The target is a glycosyl transferase family 1 domain-containing protein from Lachnospiraceae.

Target sequence: MKWYRNLYVSNSIGDKANRIKWKINHNAGTISVYVIAFASNSQNLLDIIPAWELMQKSYPKKQMKIIGLAKGYEDALELVRTIIDETYQHTGDVDVWKYLKEERRRMA

Starting nanobody, numbered sequentially along the chain: QLQLVESGGGLVQAGGSLRLSCTASGSILFVGWFRQGPGKEREFVAVIFLDSDRIYYVDSVKGRFTISRDNAKNTLYLQMNSLKSEDTAVYYCAALQESHGLRLYWGKGTRVTVSS

Structure prediction before any mutation:
Amino acid sequence: MKWYRNLYVSNSIGDKANRIKWKINHNAGTISVYVIAFASNSQNLLDIIPAWELMQKSYPKKQMKIIGLAKGYEDALELVRTIIDETYQHTGDVDVWKYLKEERRRMA
Amino acid sequence: QLQLVESGGGLVQAGGSLRLSCTASGSILFVGWFRQGPGKEREFVAVIFLDSDRIYYVDSVKGRFTISRDNAKNTLYLQMNSLKSEDTAVYYCAALQESHGLRLYWGKGTRVTVSS
Repeated sequence: MKWYRNLYVSNSIGDKANRIKWKINHNAGTISVYVIAFASNSQNLLDIIPAWELMQKSYPKKQMKIIGLAKGYEDALELVRTIIDETYQHTGDVDVWKYLKEERRRMA
Repeated sequence: QLQLVESGGGLVQAGGSLRLSCTASGSILFVGWFRQGPGKEREFVAVIFLDSDRIYYVDSVKGRFTISRDNAKNTLYLQMNSLKSEDTAVYYCAALQESHGLRLYWGKGTRVTVSS
């Protein structure tokens, strides 16, 4: 599981991003937290995954690349809207996967 | 499964106009139009976010094409004015469904031919 160095973070997460990231990495409980990740299949643009699902040992985390954090599902959707808007502003296109792939060499 | 049905394509002379329609239903984050010209990759034309009515256009169609929707009919429109030969393409309606794993759905396309 890898984290994008410049995470997209909802306002509801704010300054707590590093603490929540630590909790997720150590399987500590979080309430209503969602991660946004690169899609696990070719039919999805991005994955929105509740953090409790990631904390299950059976979840396939090895190749997962996390690009965002949000508290609540509606804030996760708003963050996706922000990502699409940023893609358009930088590229003139809405191909978020291509835009984010060009940024992913900055992932830690 | 989300279903997308396009209509309104046809043959038109340069400088003419066409209006494309797309019906789409379900929980959708954004919907829009893409096109693929002969021997070209599929390109973005116009999209609208359904919660904010924010609209984006590719530069080549700005001022000539207008995207709009009728929420009561779940219908998306693309008004194409001042058509040029380079606008010749199959036009696809596409929608991004609000779901776990944001899935992009495509229509079958409607052909637009602009003759000089």

All structures and outcomes here are computed from predictions of the binding interface, not measured.

The first step makes three swaps in the binder: Asp51 to Ala, Leu96 to Ile and Ser99 to Gly. Asp51 forms a salt bridge with target Arg81, Leu96 rests against target Leu45, and Ser99 grazes target Tyr73. Predicted binding is weaker, so the starting design remains the parent sequence. The variant cannot be placed reliably. Losing the salt bridge is one possible cause, though the three effects cannot be separated.

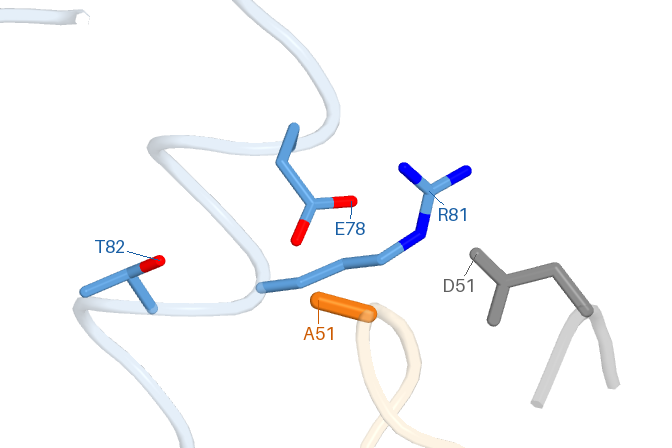
Asp51 to Ala is overlaid on the parent's pose near target Glu78 and Arg81, with the old side chain gray, the new one orange and target residues blue. Each close-up shows one of several predicted models, with close polar atoms joined by dashes; the description keeps to bonds found in a majority of the models.

Next come Asp51 to Lys and Leu102 to Met. Asp51 lies near target Glu78 as well as Arg81, while Leu102 contacts target Ile48 and Val80 and shares a backbone hydrogen bond with target Leu45. The pair comes out far behind in the prediction, with no dependable pose. Lysine may repel Arg81, and flexible methionine may fit the hydrophobic patch less snugly.

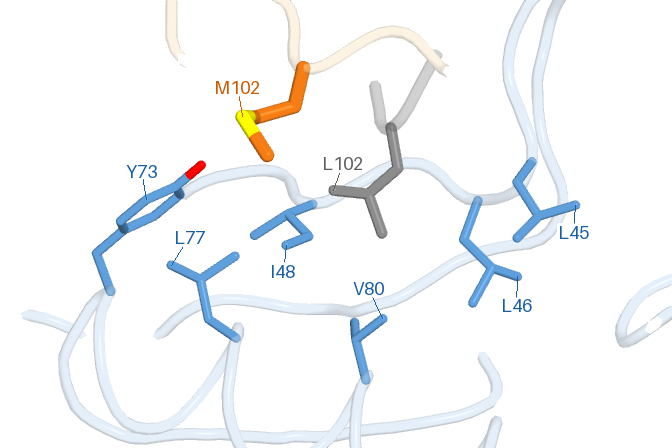
Leu102 to Met is overlaid on the parent's pose among target Leu45, Ile48 and Val80.

Leu102 to Ile changes the same hydrophobic contact, alongside Arg103 to Lys, where the arginine hydrogen-bonds to target Gln43. By the model, this design is much less likely to bind, and its placement is uncertain. Both swaps look conservative, but isoleucine branches closer to the backbone and lysine offers a different hydrogen-bonding geometry. Either could matter.

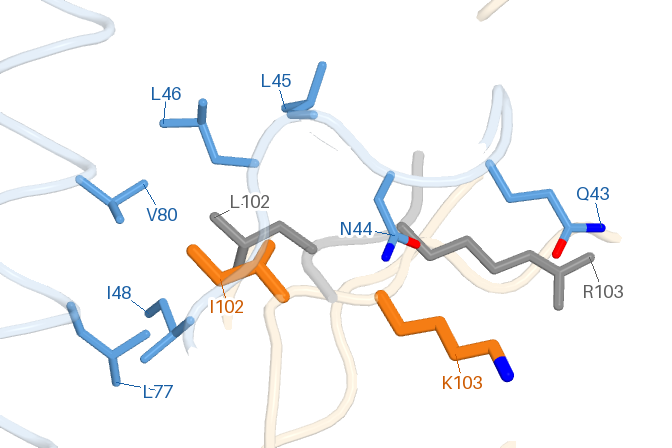
Leu102 to Ile and Arg103 to Lys appear with target Gln43, Leu45, Ile48 and Val80.

Asp51 to Ala returns with Gly101 to Asn. The aspartate pairs with target Arg81, and the glycine skims target Asn44 and Leu46 through Ile48. The combination is computed to be strongly unfavorable. With no trustworthy pose to inspect, the missing negative charge is again only a suspect.

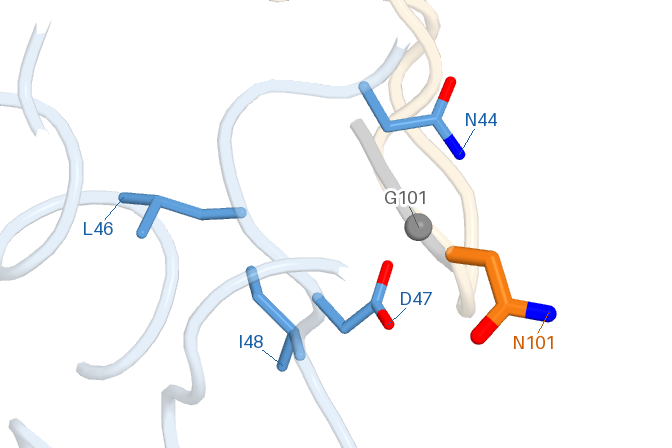
Gly101 to Asn is shown beside target Asn44, Leu46, Asp47 and Ile48.

A single swap, Arg103 to Glu, reverses the charge of the side chain that lies against target Gln43. The design comes out behind in the prediction and has no clear binding position. Gln43 is neutral, so a broken salt bridge there cannot be the reason. An acid may simply suit this part of the loop poorly.

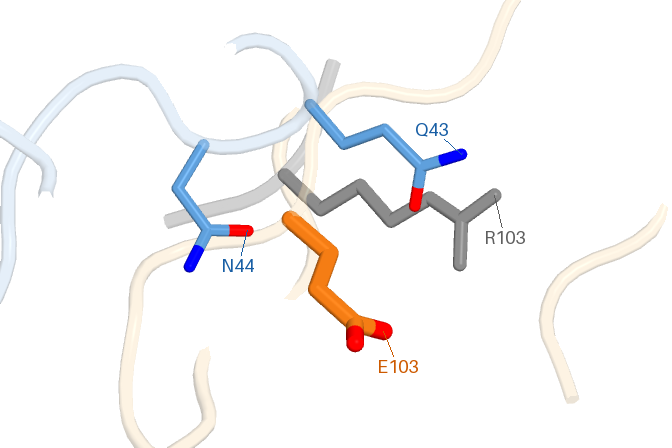
Arg103 to Glu is shown near target Gln43 and Asn44.

This step combines Leu29 to Ile, Gly101 to Ala and Leu104 to Ile. Leu29 leans on target Arg81, Gly101 brushes the target around Asp47, and Leu104 just reaches target Gln43. Binding is predicted to be weaker. No reliable contacts are available to explain it, although all three swaps add bulk near the backbone and could restrict the loops.

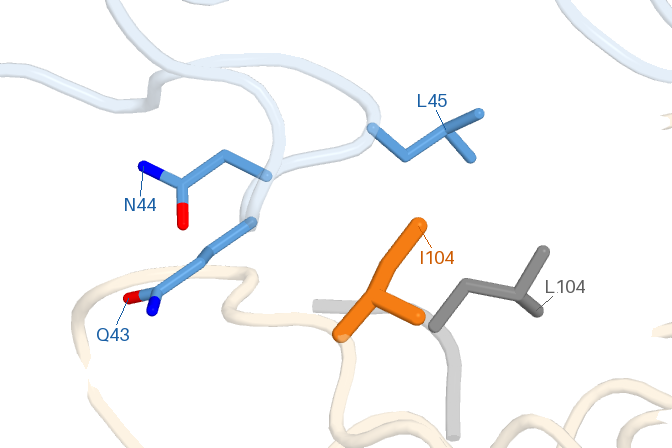
Leu104 to Ile appears beside target Gln43, Asn44 and Leu45.

Arg54 to Lys is tried with Leu96 to Ile and Gly101 to Asn. Arg54 makes a salt bridge to target Asp85, Leu96 meets target Leu45, and Gly101 lies near target Asp47. The model finds the variant less likely to bind and cannot settle its pose. Charge is preserved throughout, so side-chain shape may be responsible. The parent sequence is still the starting design.

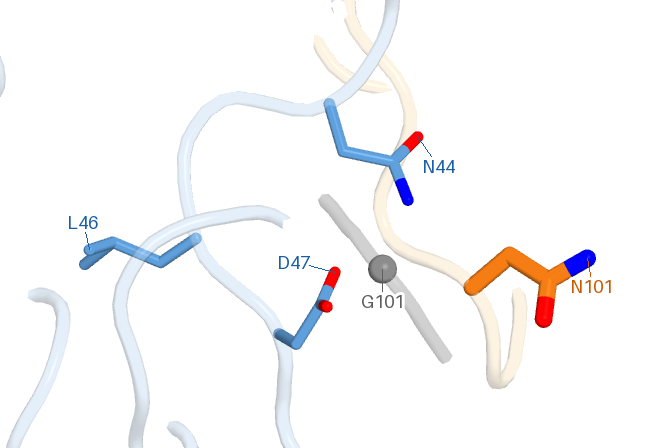
Gly101 to Asn is overlaid on the parent's pose by target Asn44, Leu46 and Asp47.

Ser99 to Gly and Leu104 to Trp alter residues in faint contact with target Tyr73 and Gln43, respectively. Predicted binding is stronger, and both swaps enter the parent sequence. The Gly99 backbone hydrogen-bonds to Tyr73, while Trp104 lies against target Leu45 and pairs its backbone with that of Gln43. Binder His100 also gains a backbone bond with target Ile48. Glycine's flexibility and tryptophan's broad ring may together help the loop align with the target chain.

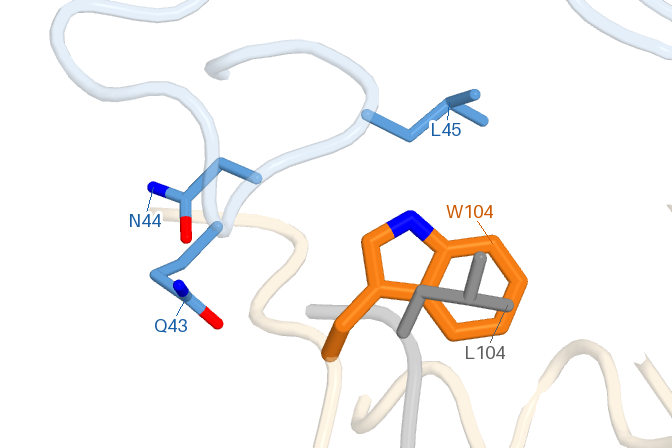
Leu104 to Trp is shown with target Gln43, Asn44 and Leu45.

The new parent receives Leu29 to Gln, Arg54 to Tyr and Leu102 to Val. Leu29 touches target Arg81, Arg54 pairs with target Asp85, and Leu102 nestles among target Leu46, Ile48 and Val80. The prediction puts this variant far behind, without a credible pose. Tyrosine cannot keep the salt bridge, glutamine is more polar and valine has less reach, so several losses may add up.

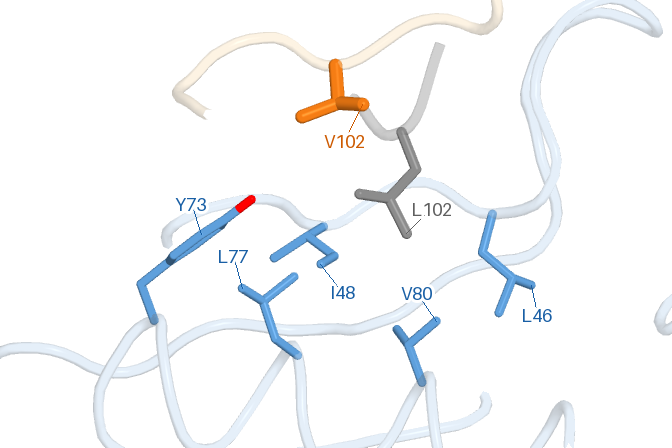
Leu102 to Val is overlaid on the parent's pose among target Leu46, Ile48 and Val80.

Leu96 to Glu, His100 to Met and Gly101 to Ile follow. Leu96 contacts target Leu45, His100 bonds to target Ile48 and rests on target Pro50, and Gly101 grazes target Leu46 through Ile48. The set is computed to be unfavorable. The binder shifts: Ile101 reaches target Pro50 and Glu53, but Glu96 and Met100 make only glancing contacts, and binder Leu102 loses its backbone bonds to target Leu45 and Leu46. The new packing apparently fails to make up for the lost backbone pairing.

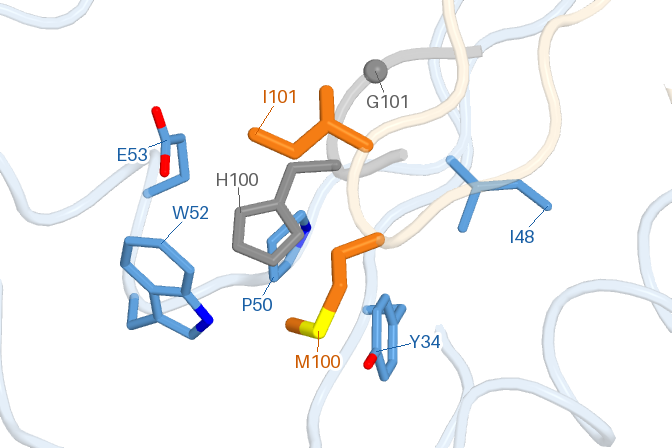
His100 to Met and Gly101 to Ile appear near target Ile48, Pro50 and Glu53, with the parent laid onto the new pose.

Val47 to Thr changes a binder framework residue that only brushes target Val94. The design is more likely to bind, by the model, and becomes the parent sequence. Thr47 touches Val94 just as lightly, but binder Phe30 now packs against that valine. The benefit may be indirect, since threonine's own contacts do not explain it.

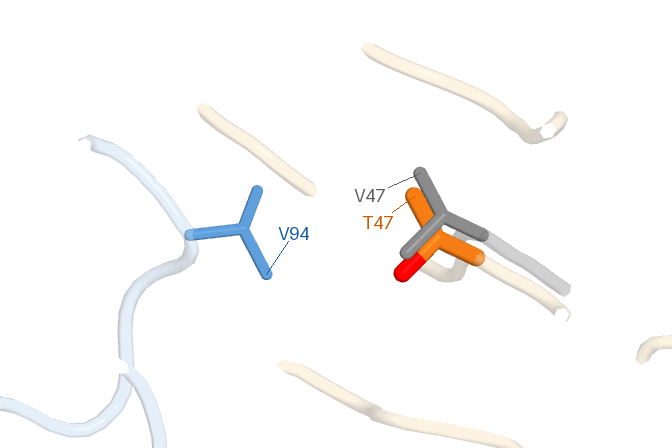
Val47 to Thr is shown beside target Val94.

The next step pairs Phe49 to Asp with Leu102 to Trp. Phe49 covers target Arg81 and Ile84, and Leu102 sits against target Ile48 and Val80. Predicted binding weakens. Trp102 keeps the backbone bonds, reaches target Leu77 and hydrogen-bonds to target Tyr73, but Asp49 hardly meets Arg81. Binder Asp51 loses its salt bridge, and binder Gly99 its bond to Tyr73. These losses, with less hydrophobic cover on Ile84, probably outweigh the gains.

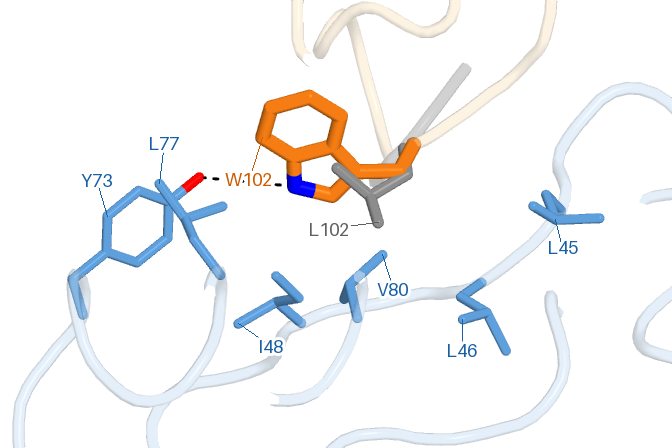
Leu102 to Trp appears among target Ile48, Tyr73, Leu77 and Val80.

Asp51 to Ala, Arg54 to Lys and Glu98 to Ile come together. The first two positions form salt bridges to target Arg81 and Asp85, while Glu98 skims target Tyr73 and Leu77. The result is computed to be highly unfavorable, and no convincing pose emerges. Disturbing both charge pairs on the target helix is a plausible cause.

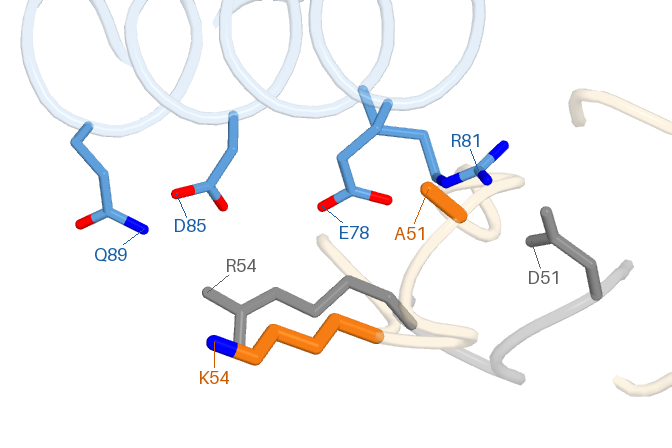
Asp51 to Ala and Arg54 to Lys are overlaid on the parent's pose near target Arg81 and Asp85.

Ser52 to Thr changes a residue with no steady target contact, and Gly101 to Asn changes one lightly touching the target around Asp47. Predicted binding is about the same, so the parent stays. Thr52 grazes target Arg81 and Asn101 hydrogen-bonds to Asp47, but binder Trp104 loses its packing against target Leu45. Gains and losses may cancel. Asparagine's acceptance here suggests that its companion swaps contributed to the earlier setbacks, although the parent has since changed.

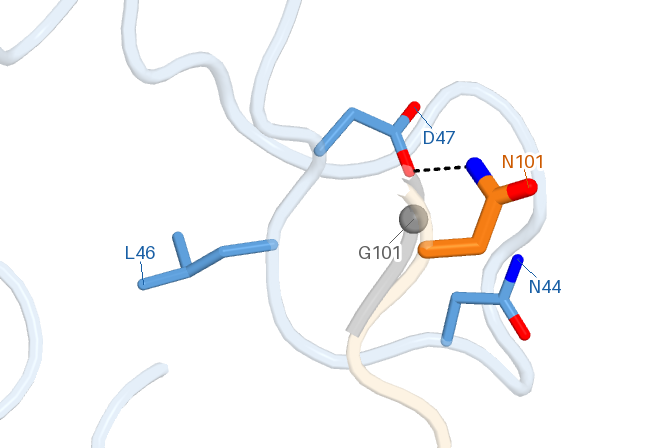
Gly101 to Asn is shown with target Asn44, Leu46 and Asp47.

Arg103 to Pro replaces a side chain resting on target Gln43. It comes out about level in the prediction and is not kept. Proline preserves that contact, which suggests that this parent does not need a positive charge here.

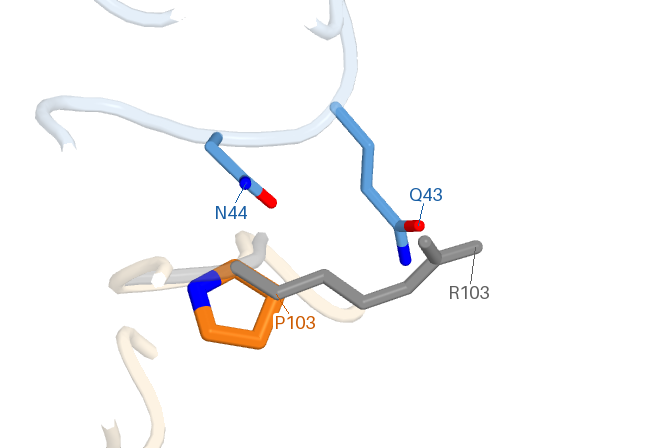
Arg103 to Pro appears beside target Gln43 and Asn44.

Now the swaps are Tyr56 to Met, Gly99 to Ile and Arg103 to Gln. Tyr56 hydrogen-bonds to target Asp85 and lies against target Tyr88, Gly99 bonds to target Tyr73, and Arg103 contacts target Gln43. By the model, the variant is less likely to bind. Met56 packs against target Ile84 and Tyr88 but lacks the hydroxyl for Asp85, and neither Ile99 nor Gln103 holds a steady contact. The lost hydrogen bonds may account for the decline.

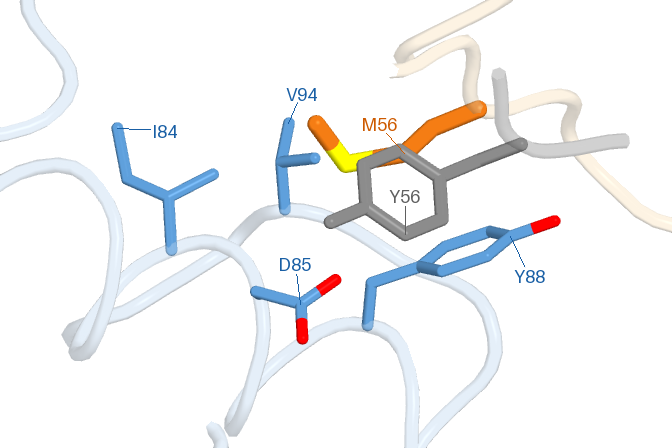
Tyr56 to Met is shown among target Ile84, Asp85, Tyr88 and Val94.

Another step joins Phe49 to Leu, Glu98 to Val and Arg103 to Pro. Phe49 lies over target Arg81 and Ile84, Glu98 just reaches target Tyr73 and Leu77, and Arg103 meets target Gln43. This design comes out ahead in the prediction, and all three swaps join the parent sequence. Leu49 and Pro103 retain their predecessors' partners, while Val98 settles against Tyr73 and Leu77. Binder Leu29 gains packing with target Val80 and Arg81, and the backbone of binder Leu50 bonds to Arg81, though binder Leu102 loses its bond to target Leu46. Proline alone made little difference, so a likely contributor is the nonpolar valine replacing an acid beside a hydrophobic surface, but that swap is not isolated.

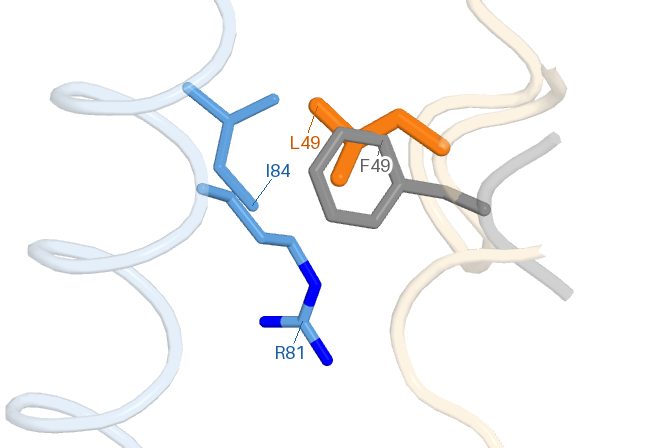
Phe49 to Leu appears with target Arg81 and Ile84.

Trp104 to Asn replaces a residue whose backbone hydrogen-bonds to target Gln43. Predicted binding is much weaker, and the swap is dropped. Asn104 only grazes target Asn44 through Leu46, and the binder shifts, with its Leu29 leaving target Val80 and Arg81 and its Phe30 leaving target Ile84. The large side chain probably helps hold the backbone where it can bond.

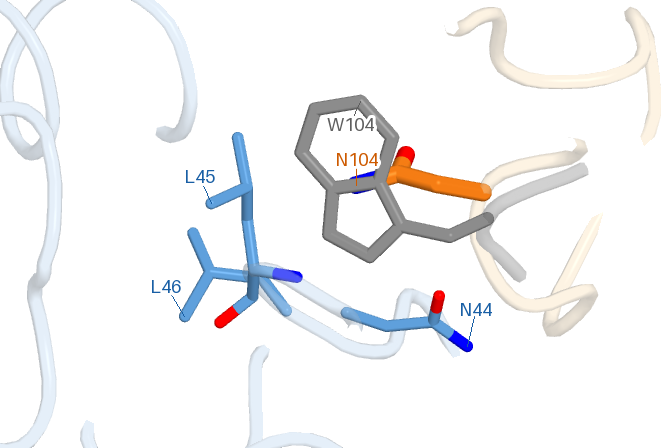
Trp104 to Asn is shown near target Asn44, Leu45 and Leu46, with the parent laid onto the new pose.

The best design overall carries Val47 to Thr, Phe49 to Leu, Glu98 to Val, Ser99 to Gly, Arg103 to Pro and Leu104 to Trp. It comes out far ahead of the start in the prediction, with moderate confidence in its modelled interface.

Final sequence: QLQLVESGGGLVQAGGSLRLSCTASGSILFVGWFRQGPGKEREFVATILLDSDRIYYVDSVKGRFTISRDNAKNTLYLQMNSLKSEDTAVYYCAALQVGHGLPWYWGKGTRVTVSS

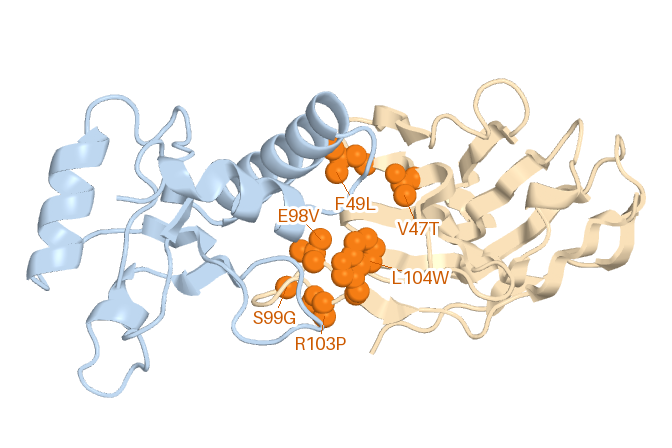
The final complex shows the target in pale blue and the binder in pale orange, with side chains that differ from the start as orange spheres.

Against this target, the predictions favor a binder that engages two surfaces. The first runs from target Gln43 to Ile48 and pairs with the backbone of binder residues 100 to 104. Here the favored loop has leucine at 102, reaching target Ile48 and Val80, and a bulky tryptophan at 104. Leu96 covers target Leu45, nonpolar Val98 and small Gly99 meet target Tyr73, and position 103 accepts arginine or proline.

The second surface is the target helix around Arg81 to Tyr88, with nearby Val94. The predictions favor an acid at binder position 51 for Arg81, and binder Arg54 and Tyr56 for Asp85. Around these polar pairs, binder Leu29, Phe30, Phe34, Phe44 and Leu49 supply hydrophobic packing, and threonine is preferred to valine at 47.

The clearest swaps to avoid, each computed to be unfavorable alone, are to asparagine at binder position 104 and glutamate at 103. Every design that replaces binder Asp51, Arg54, Leu96 or Leu102 also falls behind in the prediction, even with similar side chains, though those swaps always come with others and their individual costs remain uncertain.